# Reading the Tryptophan Face: A Nanobody Against a Paenibacillus sRNA Regulator

Let's begin with a tryptophan. It sits on a helix near the far end of our target, the N-terminal region of a sugar transport-related sRNA regulator from Paenibacillus: a broad aromatic surface that a binder can cover.

Target: MLTIEHYLTLYRRFADKLRDEVEVSLVDVADALYCTERNARLILRKLSEESFIEWKAGQGRGNRSRIIFREDNESLLLGLAQKFTEAGDCNKAFHLLQTFSADTATIEIFMAWMSNGLSSL

Starting nanobody: QVQLVETGGGLVQTGGSLRLSCKASGRTLNRFVMGWFRQAPGKERDFVAKISVTSRYITYADSVKGRFTISRDNASNMVYLLMNNLKPEDTAVYYCAARKLRGALGDGPEDYDYWGQGTQVTVSS

Computed backbone of the complex, before any changes:
Amino acid sequence: MLTIEHYLTLYRRFADKLRDEVEVSLVDVADALYCTERNARLILRKLSEESFIEWKAGQGRGNRSRIIFREDNESLLLGLAQKFTEAGDCNKAFHLLQTFSADTATIEIFMAWMSNGLSSL
Amino acid sequence: QVQLVETGGGLVQTGGSLRLSCKASGRTLNRFVMGWFRQAPGKERDFVAKISVTSRYITYADSVKGRFTISRDNASNMVYLLMNNLKPEDTAVYYCAARKLRGALGDGPEDYDYWGQGTQVTVSS
Repeated sequence: MLTIEHYLTLYRRFADKLRDEVEVSLVDVADALYCTERNARLILRKLSEESFIEWKAGQGRGNRSRIIFREDNESLLLGLAQKFTEAGDCNKAFHLLQTFSADTATIEIFMAWMSNGLSSL
Repeated sequence: QVQLVETGGGLVQTGGSLRLSCKASGRTLNRFVMGWFRQAPGKERDFVAKISVTSRYITYADSVKGRFTISRDNASNMVYLLMNNLKPEDTAVYYCAARKLRGALGDGPEDYDYWGQGTQVTVSS
């Protein structure tokens, strides 16, 4: 799974539409990503190192982590869909939009691209 | 590949309003995050506002929040900046800019791929 897909998954699950900062447990992250807590920690580290998030791990036992999401879901999702489309993988782009339940406005943008930009030469 | 041309600048008194327009040609704007930047004499180019492809996500610099409104019309390839309650410190060359949707992190001037030539806004006391 691409780093950006991990980001989108966490954003969809945890981000408050009024705030991009959340408190989560490592167990909640692992559950959202269908992985172990060890792997969830590695994924959060990679997301932080690649600047998708700001991650402040909890101090002491049982403390919750704070995650700041740095990019909105729409721009990342459309950017990834565009990447697949430019590579000729339009089916992967549609699968991505379905997997992350893109809203109507986002889907309409992608469909307009398909109408106008398939000749992207 | 995309050309951006700003219009609507000019001289206005403190408290006045202006509406800047940015017209794109070459490619449709529905593939870009669009932004406005400004540069006062002797200063660096500063972020003013940005707007996502669908207009759902809009960000303003603190100094203009509540006074400026960014909008876009993808069908006409236009981006707008409505500037109300203008102050002398808003005096600058205003630039329209387009950022590709690669999912890049960081949203400074160096992250924008295409720039207009700018339009001068002068706010007199």

Residues are numbered sequentially along each chain, not by an antibody scheme. Every structure and every verdict on binding here is a computer prediction, not a laboratory measurement.

In the starting model, the target's W113 meets N30 and R31 from the binder's CDR1 and L101 from CDR3. Nearby, the target's E74 takes hydrogen bonds from CDR2, and its S51, F52 and E71 lie under the CDR3 tip. Each candidate below is compared with the template, our running best.

## Around W113, E74 and the E71 loop

The first candidate is V53T/L105P. In CDR2, V53 makes a backbone hydrogen bond to the target's E74 and packs against L78 and I109. In CDR3, L105 covers S51, F52 and E71. The pair ranks far worse, and the template stays. The model finds no reliable placement, so there are no new contacts to read. Threonine is more polar than valine, a plausible handicap beside L78 and I109, but the pair can't be separated yet.

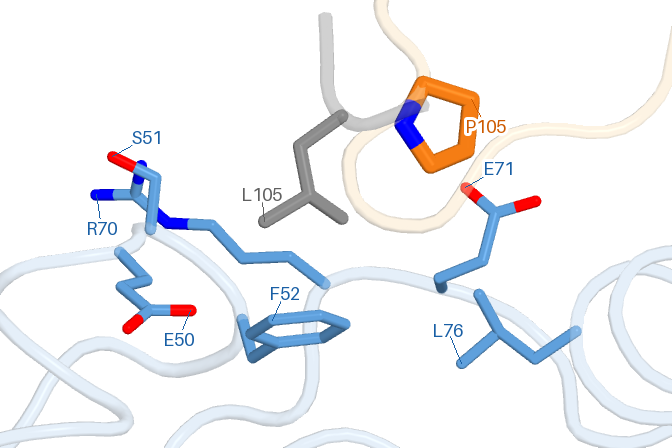
Close-up of L105P, laid onto the earlier pose: old side chain gray, new one orange, target residues including S51, F52 and E71 blue. Dashes in these pictures mark polar contacts in a single prediction; the text counts only contacts that most of the models share.

Next comes R31->Y in CDR1, where arginine lies against the target's W113. Would one aromatic suit another? The predicted effect is strongly negative, and the template is unchanged. The binding pose becomes uncertain. Tyrosine gives up arginine's positive charge, which can sit favorably against an aromatic ring; that may be the loss.

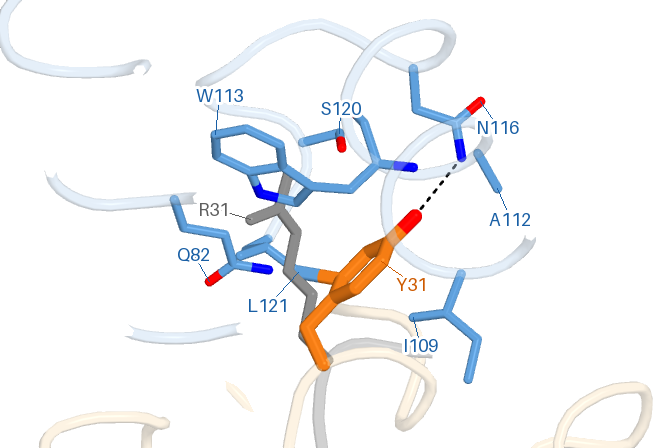
Close-up of R31->Y near target residues Q82, I109 and W113.

Now D107->E, in CDR3, at a residue with no steady contact to the target. This candidate ranks about level with the template, which we keep. Glutamate makes no steady contact either. It preserves the negative charge and adds only a little length, so a neutral result seems reasonable.

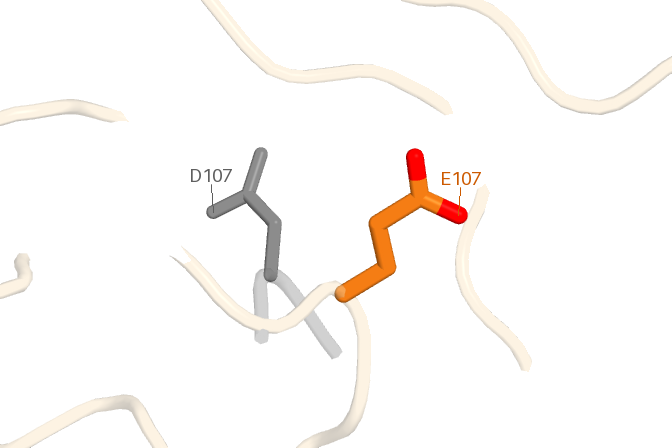
Close-up of D107->E, with no target residue close enough to be drawn.

R99->Y also sits in CDR3, where the arginine only grazes the target's E71. Weak contact or not, the candidate ranks far worse and is dropped. No trustworthy pose emerges. Tyrosine cannot offer a positive charge to acidic E71, which probably matters more than the slight contact suggests.

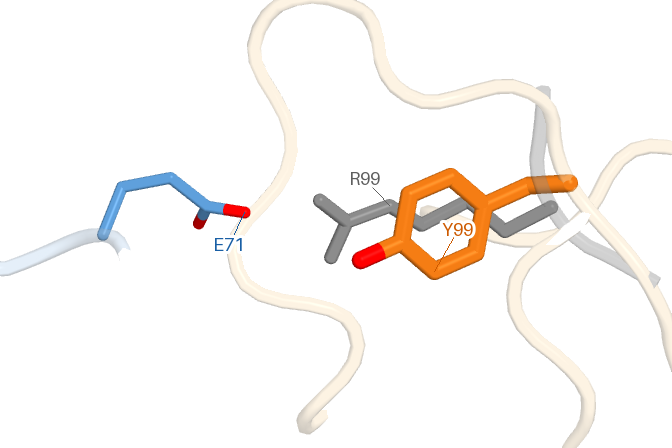
Close-up of R99->Y, laid onto the earlier pose, beside target residue E71.

The next candidate, T54N/L105Y, touches both CDR2 and CDR3. T54 hydrogen-bonds to the target's E74 through backbone and side chain, and packs on E74 and A105. L105 still covers S51, F52 and E71. The predicted effect is strongly negative; the template holds. With no dependable pose, the contacts cannot apportion blame. Asparagine does lack threonine's methyl group, which may weaken the packing near A105.

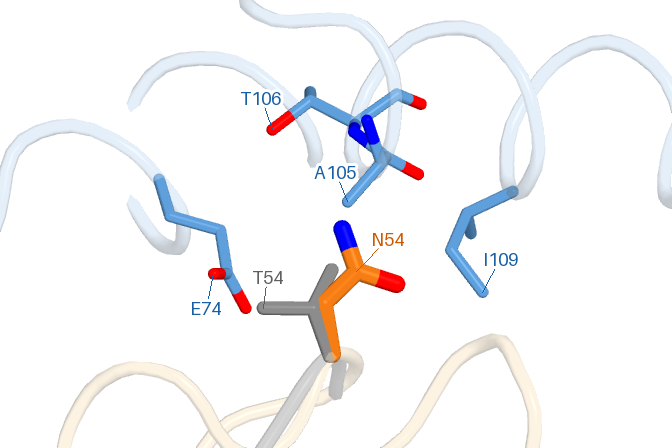
Close-up of T54->N, laid onto the earlier pose, near target residues E74, A105 and I109.

S52N/T54V stays within CDR2. S52 hydrogen-bonds to the target's E74, and T54 has the double hydrogen bond and packing just described. This pair ranks worse, though not by the widest margin, and is set aside. Its pose is again unclear. Valine resembles threonine in shape but has no hydroxyl, so the side-chain bond to E74 cannot survive; how much S52->N contributes is unknown.

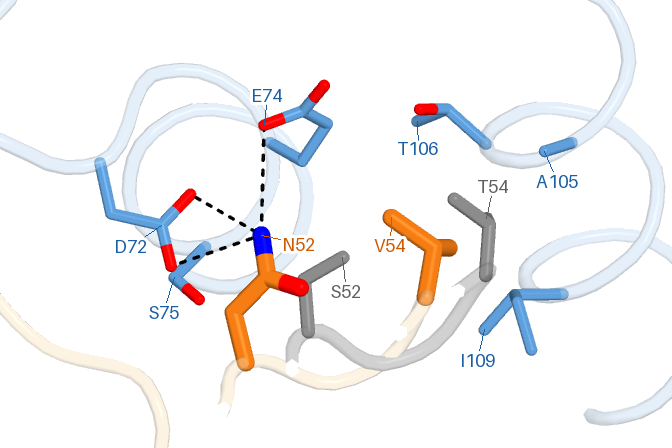
Close-up of T54->V and S52->N near target residues E74, A105 and I109.

## The CDR3 tip over S51 and F52

Here is L105->P by itself, replacing the leucine that packs on the target's S51, F52 and E71. It ranks better and becomes the new template. P105 keeps S51 and F52 but gives up E71. Elsewhere, the binder's Y57 now packs on Y11 of the target, and L101 gains a backbone hydrogen bond to Q82. Proline's rigidity may help hold the loop in a binding shape. This also points to V53->T as the damaging half of our first candidate.

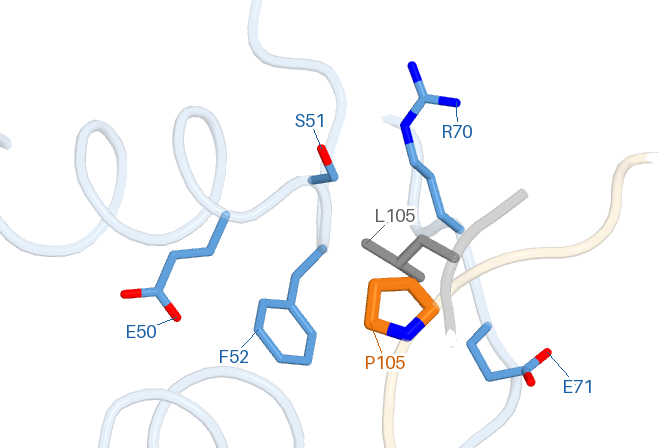
Close-up of L105->P near target residues S51, F52 and E71.

With that template, we test L101->P. This CDR3 leucine packs on the target's S75, L78 and W113 and carries the new backbone bond to Q82. The candidate ranks far worse, so the template stands. No pose can be trusted. Proline has a smaller side chain than leucine and probably fills the nonpolar patch less well.

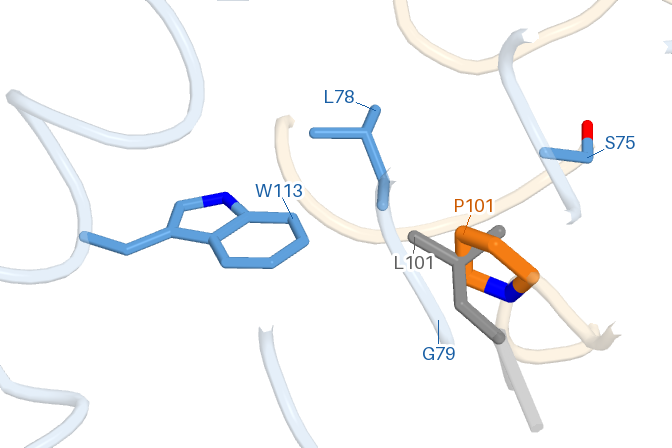
Close-up of L101->P, laid onto the earlier pose, near target residues S75, L78 and W113.

P105L/G106R returns leucine to the tip and adds a charge next door. P105 rests on the target's S51 and F52; G106 has no steady contact. The predicted effect is negative, and the template remains. L105 now makes a backbone hydrogen bond to E71, while R106 finds no steady partner. The Y57 contact with Y11 and the L101 bond to Q82 both vanish. Losing proline's rigidity fits the result, but the share due to G106->R is open.

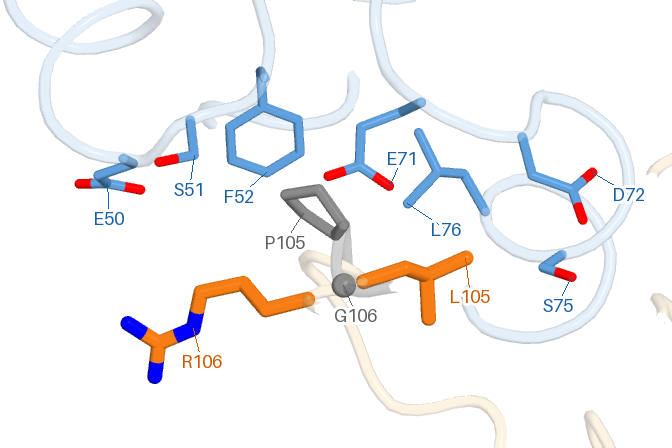
Close-up of P105->L and G106->R near target residues S51, F52 and E71.

K100P/G103P puts two more prolines into CDR3. K100 has no steady target contact, and G103 only skims L76, G79 and L80. This candidate ranks better, and it replaces the template. P103 packs on the target's G79, L80 and K83; P100 still touches nothing steadily, and Y57 loses Y11. The added nonpolar surface at 103 is a likely benefit, although the two substitutions are not tested apart.

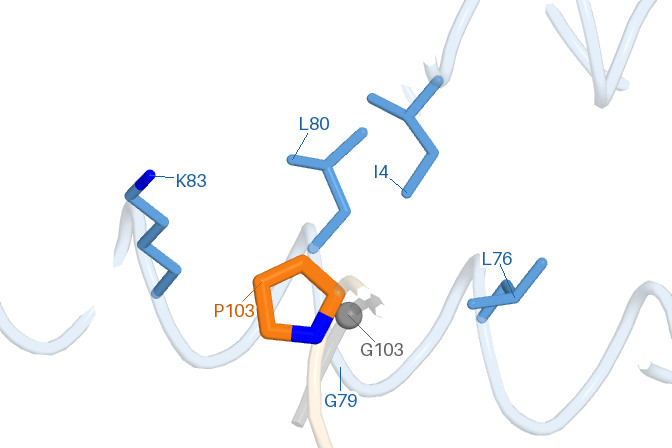
Close-up of G103->P near target residues G79, L80 and K83.

## CDR1 and CDR2 across the helices

R31L/S52Y goes back to W113 and E74. In the current template, R31 packs on the target's W113 and hydrogen-bonds to Q82, while S52 hydrogen-bonds to E74. The pair ranks far worse; we keep the template. Its placement is too uncertain to interpret. Leucine has no charge and cannot hydrogen-bond through its side chain, so R31's polar role is lost, though bulky Y52 may also hurt.

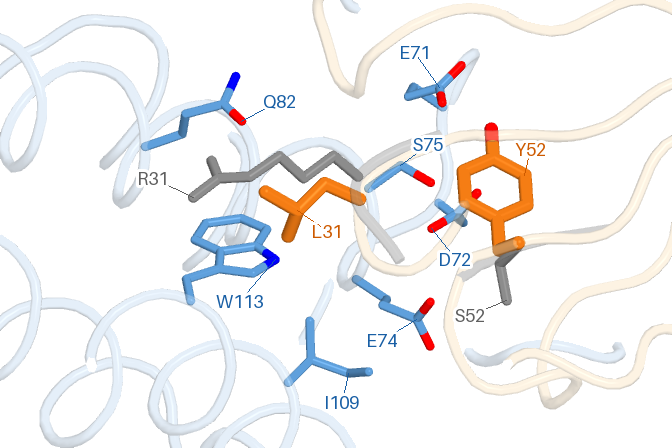
Close-up of R31->L and S52->Y, laid onto the earlier pose, near target residues E74, Q82 and W113.

In N30Y/Y57L, N30 offers a backbone hydrogen bond to the target's W113, and Y57 packs on K17, D72 and E74. The predicted effect is strongly negative, and the candidate is discarded. The pose does not hold up. Leucine removes both the aromatic ring and the hydroxyl at 57, a plausible cost, but N30->Y confounds the reading.

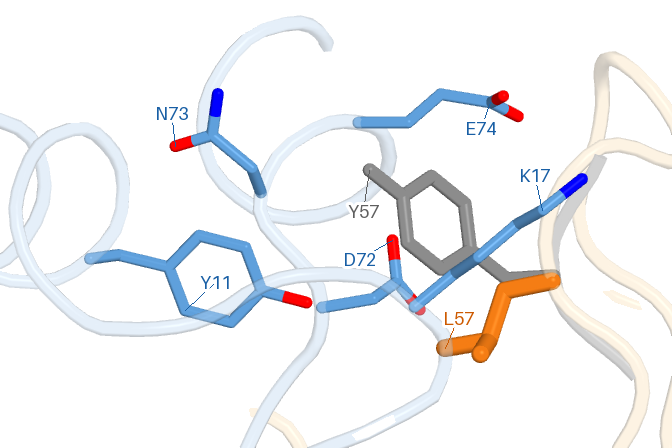
Close-up of Y57->L, laid onto the earlier pose, near target residues K17, D72 and E74.

V53A/L101M trims one nonpolar side chain and reshapes another. V53 has its backbone bond to the target's E74 and its packing on L78 and I109; L101 covers S75, L78 and W113 and bonds to Q82 through its backbone. Again the ranking is far worse, and nothing carries forward. The model offers no firm pose. Alanine's smaller side chain may leave the L78 and I109 surface poorly covered, but methionine's effect is not isolated.

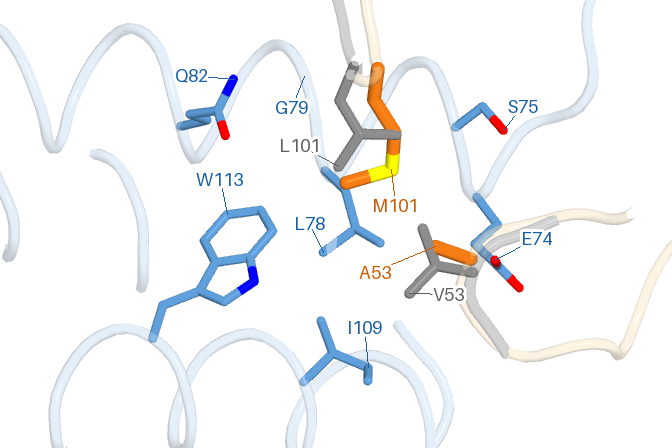
Close-up of L101->M and V53->A, laid onto the earlier pose, near target residues E74, L78 and W113.

Y57->F is as small as a substitution gets: one hydroxyl removed from a tyrosine packing on the target's K17, D72 and E74. What would you predict? It ranks far worse, and the template stays. The pose is lost from confident view. The hydroxyl seems to matter, yet the template's contacts show no hydrogen bond from it, so they don't explain why.

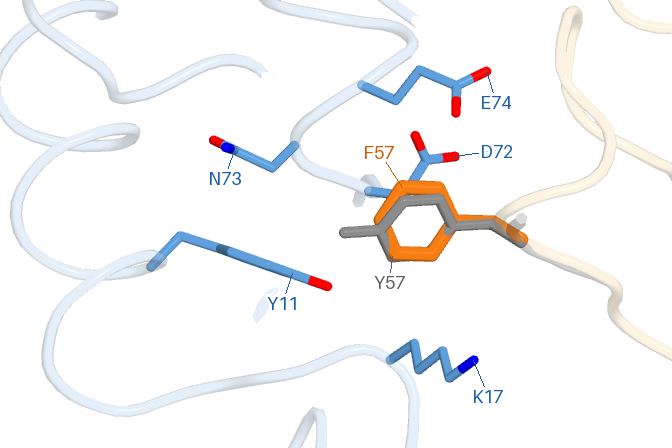
Close-up of Y57->F, laid onto the earlier pose, near target residues K17, D72 and E74.

L101->S tests the CDR3 leucine alone, with its packing on the target's S75, L78 and W113 and its backbone bond to Q82. The predicted effect is strongly negative; the template survives. This time there is a pose to inspect. S101 still touches S75 and L78 but loses W113 and the Q82 bond. The binder's R31 swaps its Q82 bond for the backbones of W113 and G117, R27 packs on L121, and P105 leaves S51. Small, polar serine likely covers too little nonpolar surface for the new contacts to compensate.

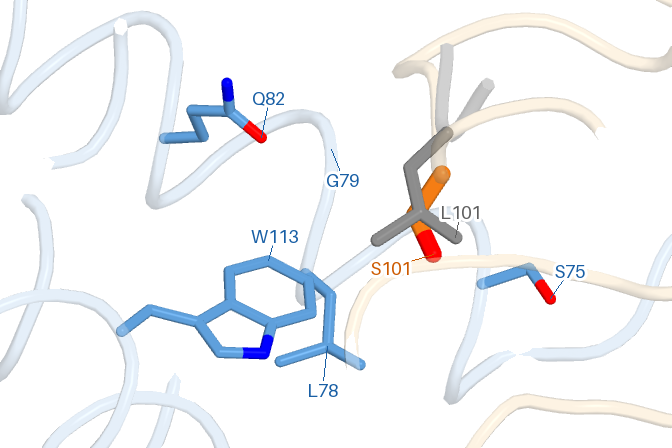
Close-up of L101->S near target residues S75, L78, Q82 and W113.

S52F/R56E changes two CDR2 contacts: S52's hydrogen bond to the target's E74 and R56's salt bridge with D103. The pair ranks far worse and is rejected. No reliable arrangement appears. Glutamate at 56 would place a negative charge near acidic D103, a likely source of repulsion, though S52->F also removes a hydroxyl and adds bulk.

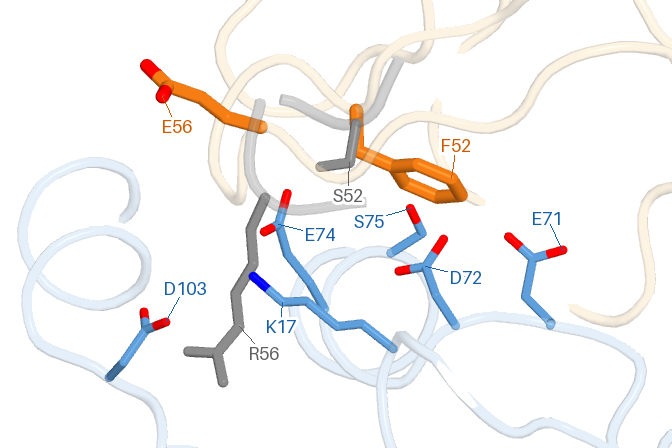
Close-up of R56->E and S52->F, laid onto the earlier pose, near target residues E74 and D103.

## CDR3 and CDR1 at the rim

R99K/P105Y revisits the CDR3 rim. R99 now forms a salt bridge with the target's E71, and P105 packs on S51 and F52. The candidate ranks worse, leaving the template in place. Y105 reaches more of the target, adding R70 and E71 to S51 and F52, while K99 has only a faint contact with E71. The weakened charge pairing may outweigh the wider packing, but the pair hides each share.

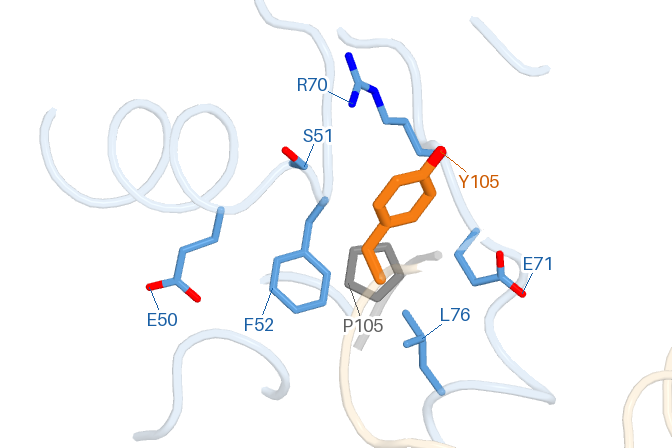
Close-up of P105->Y near target residues S51, F52, R70 and E71.

N30G/P103I pairs CDR1 with CDR3. N30 gives its backbone hydrogen bond to the target's W113, and P103 packs on G79, L80 and K83. The predicted effect is negative, and the template is retained. G30 keeps the backbone bond, and I103 adds I4 to its contacts. But L101 loses its bond to Q82, and the binder's R56 comes close to K17, a like charge that may offset the gain.

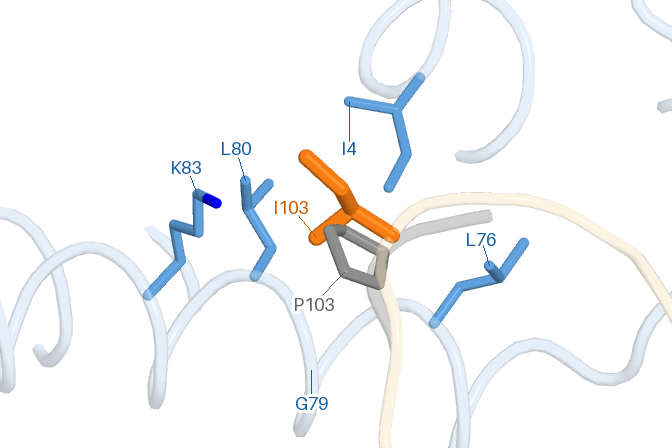
Close-up of P103->I near target residues I4, G79, L80 and K83.

## The complete interface

The best design overall is therefore the starting nanobody with K100P/G103P/L105P. It is predicted to rank far better than the start, with a confident interface.

Final nanobody: QVQLVETGGGLVQTGGSLRLSCKASGRTLNRFVMGWFRQAPGKERDFVAKISVTSRYITYADSVKGRFTISRDNASNMVYLLMNNLKPEDTAVYYCAARPLRPAPGDGPEDYDYWGQGTQVTVSS

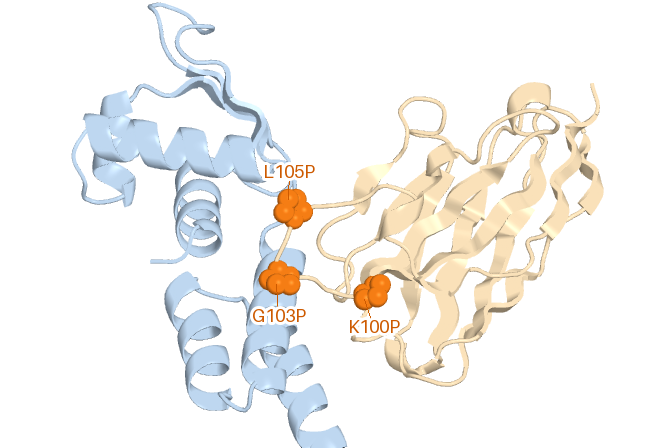
The whole final complex, target pale blue and binder pale orange, with side chains that differ from the start as orange spheres.

What does this target want? The predictions favor a nonpolar core flanked by well-placed charge. At 101, leucine suits the S75, L78 and W113 patch; proline and serine each fail alone. At 53, valine is favored beside L78 and I109: threonine looks harmful, alanine only suspect because it came in a pair.

Around that core, the predictions favor arginine at 31 against W113 and arginine at 99 facing E71. Tyrosine fails alone at both; lysine at 99 remains unresolved. Keep tyrosine at 57, since even phenylalanine ranks far worse. Small hydroxyl residues at 52 and 54 suit E74, and a positive charge at 56 suits D103, but the evidence against replacements there comes only from pairs. At 30 the contact is made by the backbone, and the side chain's role is unsettled.

At the CDR3 tip, proline at 105 is favored over leucine. Prolines at 100 and 103 help as a pair, with only 103 making steady contact. The things to avoid are polar or undersized side chains in the core, loss of positive charge near W113 and E71, and the assumption that more contacts must mean stronger predicted binding.